The starting design is an antibody Fv directed at alcohol dehydrogenase from Roseburia.

Target sequence, possibly a single domain of the enzyme: MAVFEKVVHGNLKNVIQNTDTLLKEGKHKLDFRDEYSMTSQGMDVTVRIYQRYNVIPGNSTCITLLFQDNKDGDIKIVGLSAGDEYGIFGMDLGMGARTAQECEEKLESLGGAS

Starting design: VH: QVQLQESGPGLVKPSETLSLTCTVSGFSDSSYLWHWVRQAPGKGLEWLGVIFTPGDTYYNTPFTSRLTISVDTSKNQFSLKLSSVTAADTAVYYCARMYPTKSDHWGQGTLVTVSS VL: EIVLTQSPDFQSVTPKEKVTITCRASQSVRKYLHWYQQKPDQSPKLLIKHATTLESGIPSRFSGSGSGTDFTLTINSLEAEDAATYYCQQGNHLPRTFGQGTKLEIK

A model of the two together, with the target as the first chain:
Amino acid sequence: MAVFEKVVHGNLKNVIQNTDTLLKEGKHKLDFRDEYSMTSQGMDVTVRIYQRYNVIPGNSTCITLLFQDNKDGDIKIVGLSAGDEYGIFGMDLGMGARTAQECEEKLESLGGAS
Amino acid sequence: QVQLQESGPGLVKPSETLSLTCTVSGFSDSSYLWHWVRQAPGKGLEWLGVIFTPGDTYYNTPFTSRLTISVDTSKNQFSLKLSSVTAADTAVYYCARMYPTKSDHWGQGTLVTVSS
Amino acid sequence: EIVLTQSPDFQSVTPKEKVTITCRASQSVRKYLHWYQQKPDQSPKLLIKHATTLESGIPSRFSGSGSGTDFTLTINSLEAEDAATYYCQQGNHLPRTFGQGTKLEIK
């Protein structure tokens, strides 16, 4: 399980839209697959699932991004990707950790909170 | 290969608006992550702001009241407007694509002088 | 705002020597520290991204190290064409910031 956290400036809708744009670009594109949103105790939380196809070993890995709007002008992003363990016959090759690392690096363009 | 070219007036009078355009060519599948950076003569680089998508910008704190960055997607151009200029705004202005996970591209820069 | 402080401001060096330039951030920028080279009358050119990764087409005599707040650019066996001003730039926080620059001259 690979995890990263990032805090960015902006509103929830714009941060998600900019994330989609960044994840479509460059090497090893991440495709949107599914979304779930909820509101709890005045916080809006959106979970989005993206998928990367791995030519080697010929499988897919998923990354889950959680976007939390604390209503303070900042959005907290948590990225989670499973698959650091060897899967069936060791075919994972660390794709979960690689996917999380590449996703985090792509999100650099959003910048940190001020 | 992405190429950036700044254009606009090289001379602007104090209190007026500095207006520059960056024209992008060789661009086929990249997002709108475009920056403006300036450099006063003999001084260091100063980051001005970025446009993420149309209407979604972030400006450096000293410029939040004077700076506008916008994009015209139909012309592959993005622009900078800086209002109420003074001599302190005299600089070389660069447009740039600062995208470390893919590639970095800068225009060649254009000198803007603020003078009566 | 994250302040990046470079050292030294200026250095006069002999070809073939090793040159070290440092950049200190006022807060952690994790690995999101980049190094640029700027020659007179030219735009900045990216050398090193994410503290240690050499940009495509940059000679291997350039290397970067560090994380968090302390970063180093190293030029092993300086060449005459390396005379330039060098800037660090952080990508961890908005606004983006540059260091004040380090000017290298050839003796």
């Amino acid at each position: 399980m690979a995890v990263f956290e990032k805090v960015v400036h902006g509103n929830l809708k714009n941060v998600i839209q900019n994330t989609d744009t960044l994840l479509k670009e460059g090497k090893h594109k991440l495709d949107f697959r599914d979304e779930y949103s909820m509101t709890s105790q005045g916080m809006d939380v959106t979970v989005r699932i993206y998928q990367r196809y791995n030519v080697i070993p010929g499988n897919s890995t998923c990354i889950t991004l959680l976007f939390q709007d604390n209503k303070d002008g900042d959005i907290k992003i948590v990225g989670l990707s499973a698959g650091d363990e060897y899967g069936i016959f060791g075919m994972d090759l660390g794709m979960g950790a690689r996917t999380a690392q590449e996703c985090e690096e792509k999100l650099e363009s959003l910048g940190g909170a001020s | 290969q992405v190429q950036l070219q700044e254009s606009g007036p090289g001379l602007v009078k104090p209190s007026e608006t500095l207006s520059l355009t960056c024209t992008v060519s060789g661009f086929s599948d990249s997002s709108y992550l475009w920056h403006w950076v300036r450099q006063a003569p003999g001084k260091g680089l100063e980051w001005l702001g970025v446009i993420f998508t149309p209407g979604d910008t972030y400006y450096n704190t000293p410029f939040t009241s004077r700076l506008t960055i916008s994009v015209d997607t139909s012309k592959n151009q993005f622009s900078l407007k800086l209002s109420s200029v003074t001599a302190a705004d005299t600089a070389v202005y660069y447009c740039a694509r600062m995208y470390p996970t893919k590639s970095d591209h800068w225009g060649q820069g254009t000198l803007v002088t603020v003078s009566s | 705002e994250i302040v990046l402080t470079q050292s030294p401001d200026f250095q006069s060096v002999t070809p073939k020597e090793k040159v070290t330039i440092t950049c200190r951030a006022s807060q952690s920028v994790r690995k999101y520290l980049h190094w640029y080279q700027q020659k007179p009358d030219q735009s900045p050119k990216l050398l090193i991204k994410h503290a240690t990764t050499l940009e495509s087409g940059i000679p291997s005599r350039f290397s970067g190290s560090g994380s968090g707040t302390d970063f180093t650019l190293t030029i092993n066996s300086l060449e005459a064409e390396d005379a330039a001003t060098y800037y660090c730039q952080q990508g961890n926080h908005l606004p983006r910031t540059f260091g004040q620059g380090t000017k290298l001259e050839i003796k």

All structures here are computed, and every verdict on binding is a prediction rather than a measurement. Antibody residues are marked HC (heavy chain) or LC (light chain) and numbered sequentially along each chain.

The Fv sits mainly across two target helices. HC L33, F52 and Y99 cover a hydrophobic patch around target L22 and L110, while HC D56 hydrogen-bonds to target N18. The light chain faces an acidic stretch: LC R30 and K31 form salt bridges with target E104 and E105, and LC H34 and H50 hydrogen-bond to target E108. LC N92 and L94 pair their backbones with that of target G112.

What's the binding verdict on LC G91S? Unfavorable: predicted binding is far weaker. This CDR-L3 glycine only grazes target E108, and with serine the antibody has no reliable modelled placement. There may be little room for a side chain here, and the starting design remains the current lead.

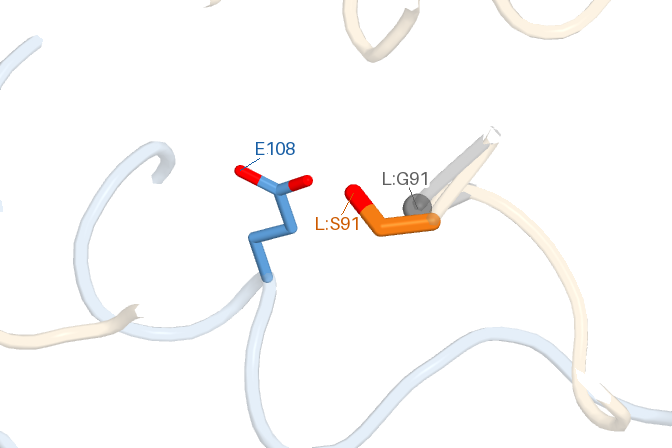
LC G91S laid onto the earlier pose, with the old residue gray, the new one orange and target E108 blue. Dashes in these pictures mark polar contacts in a single prediction; the text counts only contacts that most of the models share.

What's the predicted effect of HC L33F on binding? Positive. The CDR-H1 leucine rests against target L22 and S109, whereas phenylalanine lies against target N18 and L22. The broader ring probably covers this partly hydrophobic surface more fully. This mutant becomes the current lead.

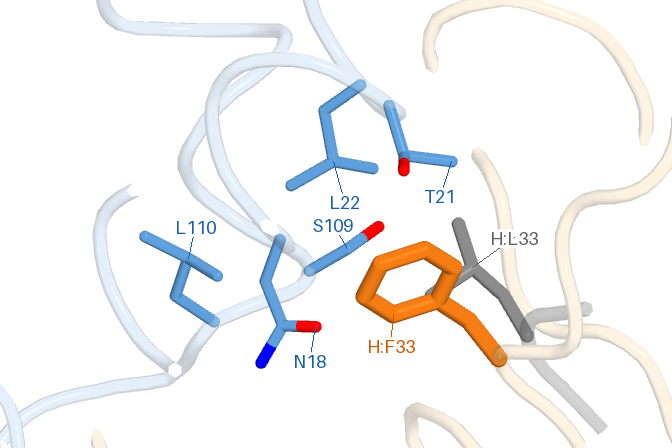
HC L33F with target N18, T21, L22, S109 and L110.

If the budget covers only mutants that improve binding, does HC D56G qualify? It doesn't; predicted binding drops sharply. The CDR-H2 aspartate touches target N14 and hydrogen-bonds to target N18. Glycine has no side chain for either job and may also loosen the loop, which could explain why no dependable complex emerges.

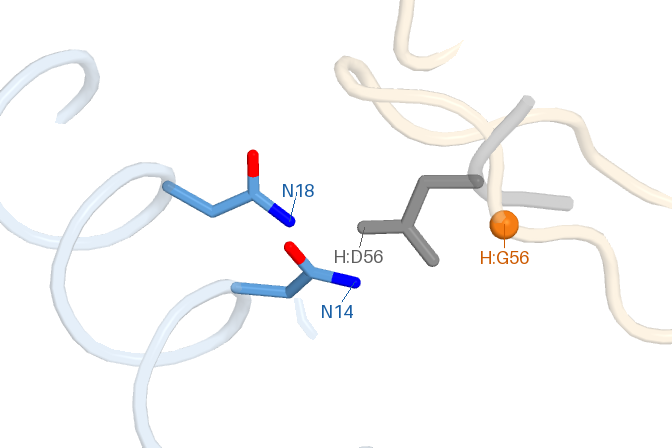
HC D56G with target N14 and N18.

Would you agree that LC L94P makes a better binder than the current lead? No, it is predicted to bind far worse. The CDR-L3 leucine contacts target H9 and G111 and shares a backbone hydrogen bond with target G112. With proline, the antibody's position becomes uncertain. Proline lacks an amide hydrogen and restricts the backbone, so it plausibly disrupts that pairing.

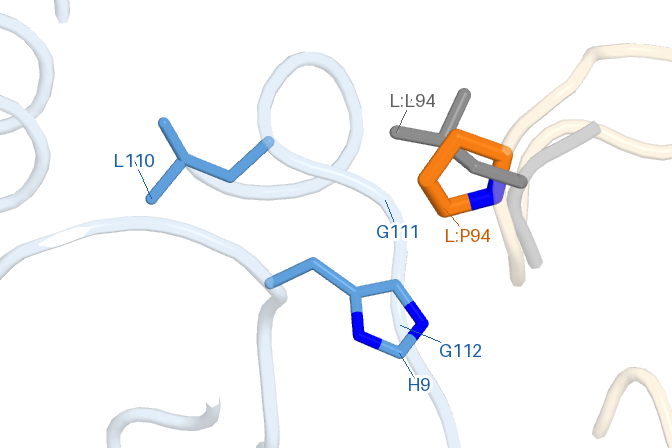
LC L94P with target H9, L110, G111 and G112.

How does LC Q27H affect affinity? It has no discernible effect on computed affinity. The CDR-L1 glutamine just brushes target S114, and histidine makes no lasting contact. Little seems to depend on this peripheral position, and glutamine stays.

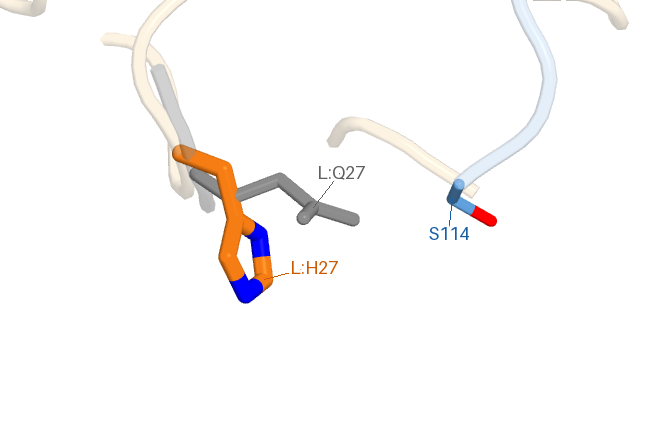
LC Q27H with target S114.

What's the verdict on LC H93V? Favorable: stronger predicted binding. The CDR-L3 histidine lies against target S114, and valine keeps that contact while adding target G112. Its compact, branched side chain may suit the extended backbone that pairs with this target loop. The replacement is carried forward.

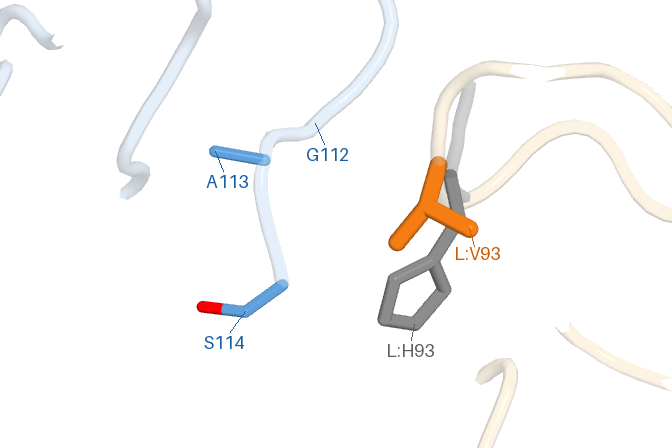
LC H93V with target G112, A113 and S114.

What is HC Y32H expected to do to binding? Nothing. Neither tyrosine nor histidine holds a consistent contact with the target from this CDR-H1 position in the current lead, so the exchange apparently has little to act on. Tyrosine is retained.

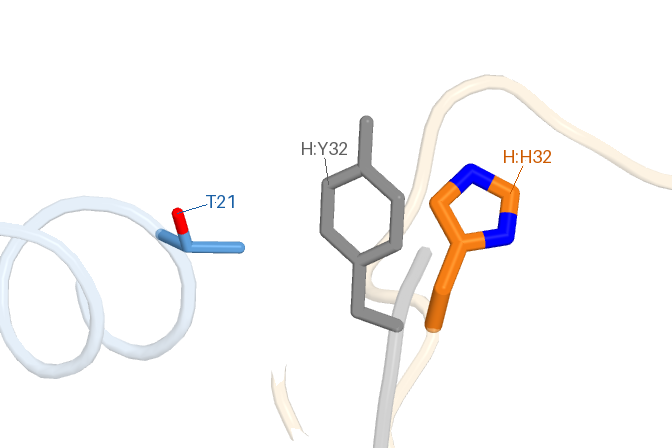
HC Y32H with target T21.

Does HC K102F earn a place in a budget reserved for improved binders? It doesn't; modelled binding falls steeply. The CDR-H3 lysine forms a salt bridge with target E25, and the phenylalanine mutant finds no convincing fit. A bulky, uncharged ring is probably a poor partner for that carboxylate.

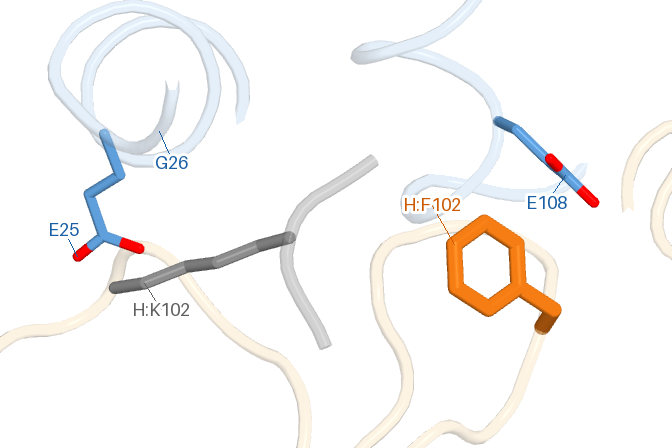
HC K102F laid onto the earlier pose, with target E25, G26 and E108.

Is it fair to claim that LC G91N outbinds the current lead? No, its predicted binding is weaker. Where glycine hardly reaches target E108, asparagine presses against it and forms a hydrogen bond, but LC R96 loses its bond to that glutamate's backbone. Together with the serine result, this suggests a preference for glycine, although the contacts don't explain why the smaller serine fares worse.

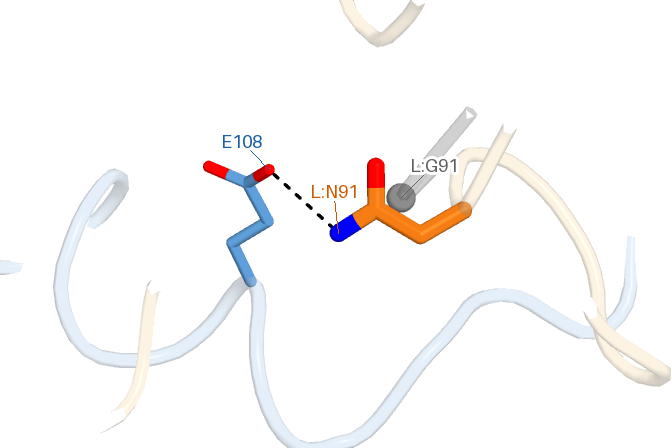
LC G91N with target E108.

What happens to affinity with LC R30E? Predicted affinity decreases greatly. The CDR-L1 arginine forms a salt bridge with target E104, despite lying near the positive target K6. With glutamate, no trustworthy arrangement is found. Trading the bridge for repulsion from target E104 likely outweighs any attraction to the lysine.

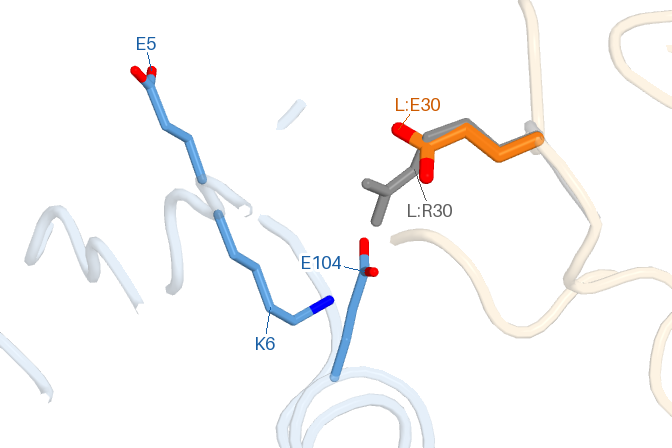
LC R30E laid onto the earlier pose, with target E5, K6 and E104.

Where does the verdict fall on LC Y32A? It is unfavorable, with weaker binding predicted. The CDR-L1 tyrosine lies across target E105 and E108, while alanine reaches only the latter. Neighboring LC K31 also loses its packing and salt bridge with target E105, so the ring may help position that lysine.

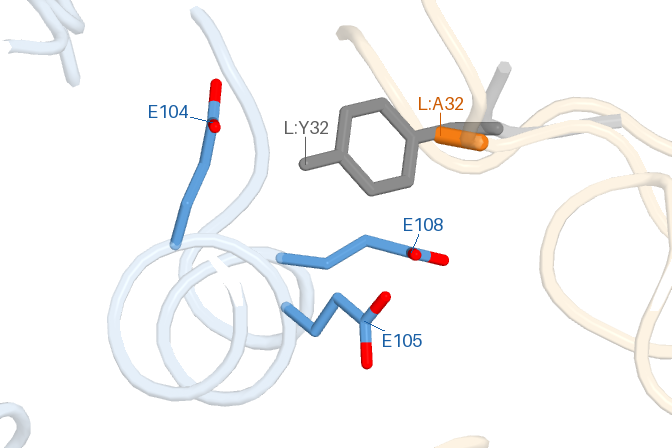
LC Y32A with target E104, E105 and E108.

Which word describes the computed effect of HC P54A on binding? Positive. The CDR-H2 proline has no persistent target contact, but alanine nestles against target N14 and Q17, and its backbone hydrogen-bonds to target N18. HC T53 also comes to touch target T21. Removing the ring probably lets the loop settle onto the helix, and this mutant becomes the current lead.

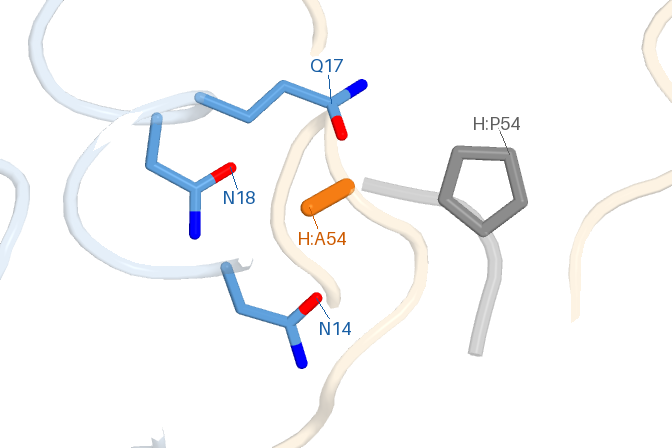
HC P54A, the old binder laid onto the new pose, with target N14, Q17 and N18.

With funds only for gains in binding, does LC Y32N qualify? It doesn't; predicted binding goes down. Asparagine touches target E108 as tyrosine does, and LC R96 gains a salt bridge there. However, LC K31 and HC T101 stop packing against target E105, and HC S31 loses a hydrogen bond to target E25. As with alanine, the smaller residue seems to support the surrounding interface less well.

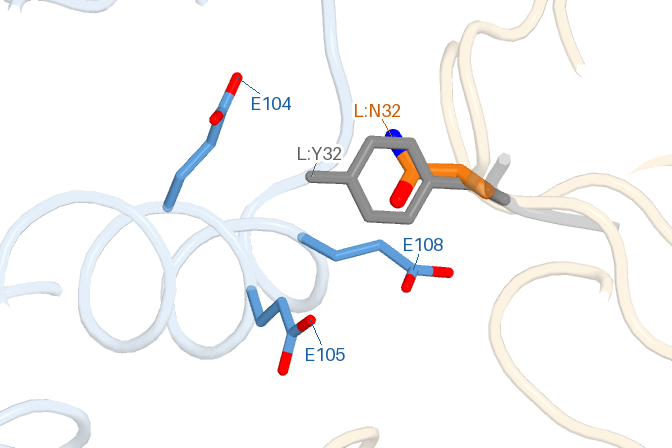
LC Y32N with target E104, E105 and E108.

Would you agree that HC T101P makes a better binder than the current lead? Yes, it is predicted to bind better. The CDR-H3 threonine contacts target E105 and K106, whereas proline spans both helices, touching target L22, E25 and K106. HC Y32 and F33 now meet target T21, and HC T53 hydrogen-bonds to it. This apparently outweighs the loss of hydrogen bonds from HC S31 and LC R96, and of HC Y99's contact with target S109. Proline is carried forward.

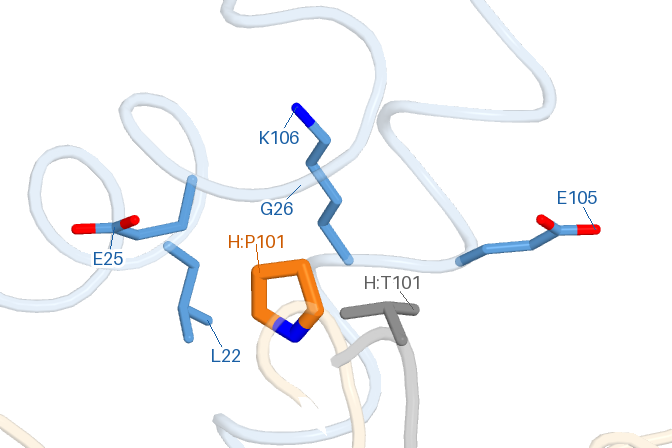
HC T101P with target L22, E25, G26, E105 and K106.

What does LC K31Q do to affinity? Predicted affinity shows no discernible change. The CDR-L1 lysine lies against target E105 and forms a salt bridge, while glutamine only skims it. In possible compensation, LC Y32 gains contact with target E105, and LC R30 no longer sits close to the positive target K6. Lysine stays.

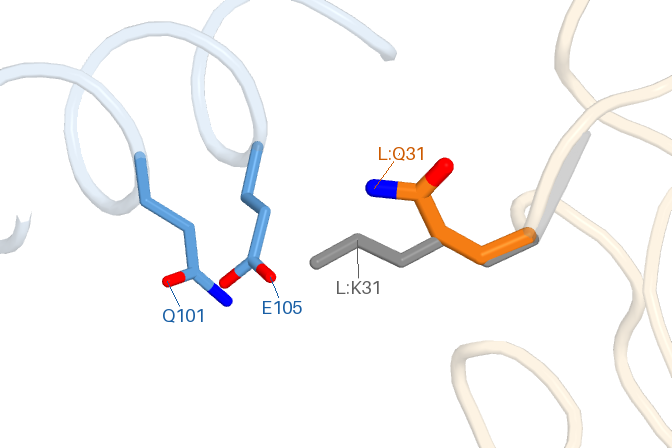
LC K31Q with target Q101 and E105.

What's the binding verdict on HC P101N? Unfavorable: binding is expected to weaken. Asparagine touches target E105 and hydrogen-bonds to its backbone, but gives up proline's contacts with target L22, E25 and K106. HC Y32's packing and HC T53's hydrogen bond at target T21 disappear, as does HC P100's contact with target K106, though HC Y99 and LC R96 each gain a contact. Proline's rigid, nonpolar ring seems to seat this loop better than either polar residue.

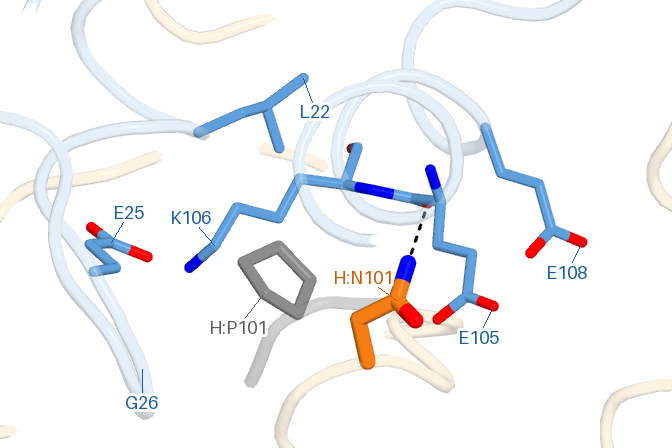
HC P101N with target L22, E25, G26, E105, K106 and E108.

What's the predicted effect of LC R96K on binding? Neutral. In the current lead, this CDR-L3 arginine makes only glancing contact with target E108 and S109. Lysine keeps the charge and a faint touch on the glutamate, while LC L94 loses contact with target H9 at no evident cost. Arginine is retained.

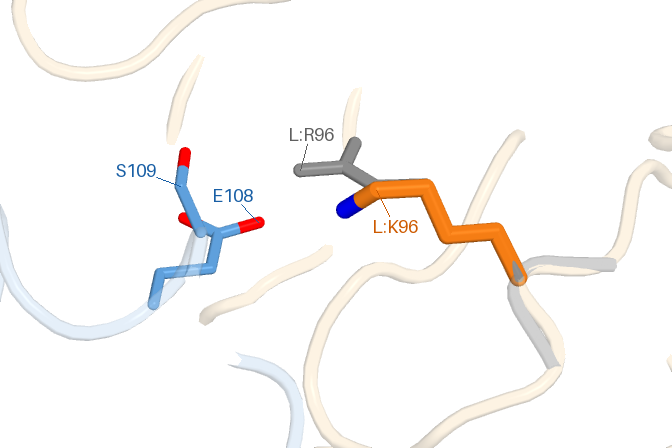
LC R96K with target E108 and S109.

If only improved binders fit the budget, does HC A54G qualify? It doesn't; computed binding goes down. Alanine contacts target N14, Q17 and N18, whereas glycine scarcely reaches target Q17. HC D56 also loses its hydrogen bond to target N18, and LC L94 its contact with target H9. Alanine probably offers packing that glycine lacks, without proline's constraint.

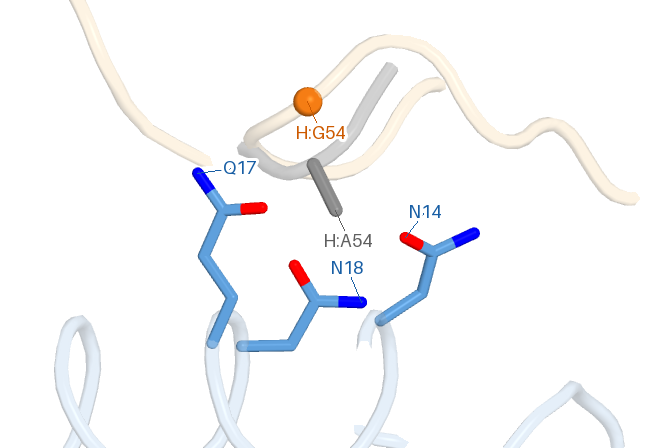
HC A54G with target N14, Q17 and N18.

The best design overall combines HC L33F/P54A/T101P with LC H93V. It is predicted to bind far better than the starting design, with a confidently modelled interface.

Final design: VH: QVQLQESGPGLVKPSETLSLTCTVSGFSDSSYFWHWVRQAPGKGLEWLGVIFTAGDTYYNTPFTSRLTISVDTSKNQFSLKLSSVTAADTAVYYCARMYPPKSDHWGQGTLVTVSS VL: EIVLTQSPDFQSVTPKEKVTITCRASQSVRKYLHWYQQKPDQSPKLLIKHATTLESGIPSRFSGSGSGTDFTLTINSLEAEDAATYYCQQGNVLPRTFGQGTKLEIK

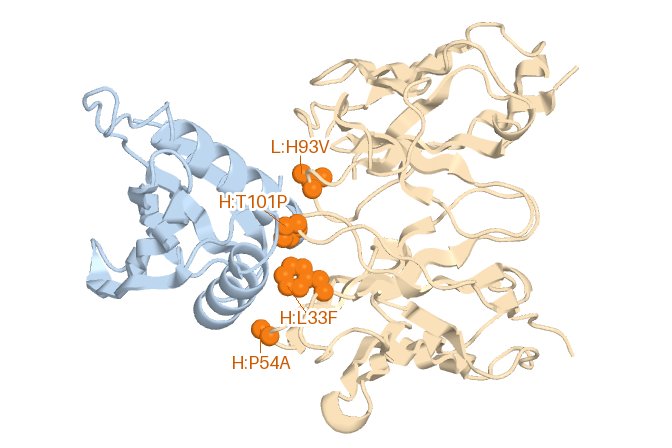
The final complex, with the target pale blue, the binder pale orange, and HC L33F/P54A/T101P and LC H93V as orange spheres.

So what does this target want from a binder? Along the target helix from N14 to L22, the predictions favor close nonpolar packing: an aromatic ring at HC 33, a small alanine at HC 54, and proline at HC 101 reaching across to the second helix. Around these, they favor HC D56 as a hydrogen-bond partner for target N18, and positive charges at HC 102 and LC 30 facing target E25 and E104. The charge at LC 31 appears dispensable.

Near target E108, they favor a large ring at LC 32 and glycine at LC 91; LC H34 and H50 also bond there but are untested. Beside target G112, the preference is for valine at LC 93 and a leucine with its backbone free to pair at LC 94. The predictions argue against proline in that paired stretch, glycine at HC 54 or 56, and a negative charge at LC 30, and against adding a hydrogen bond at the expense of the surrounding fit.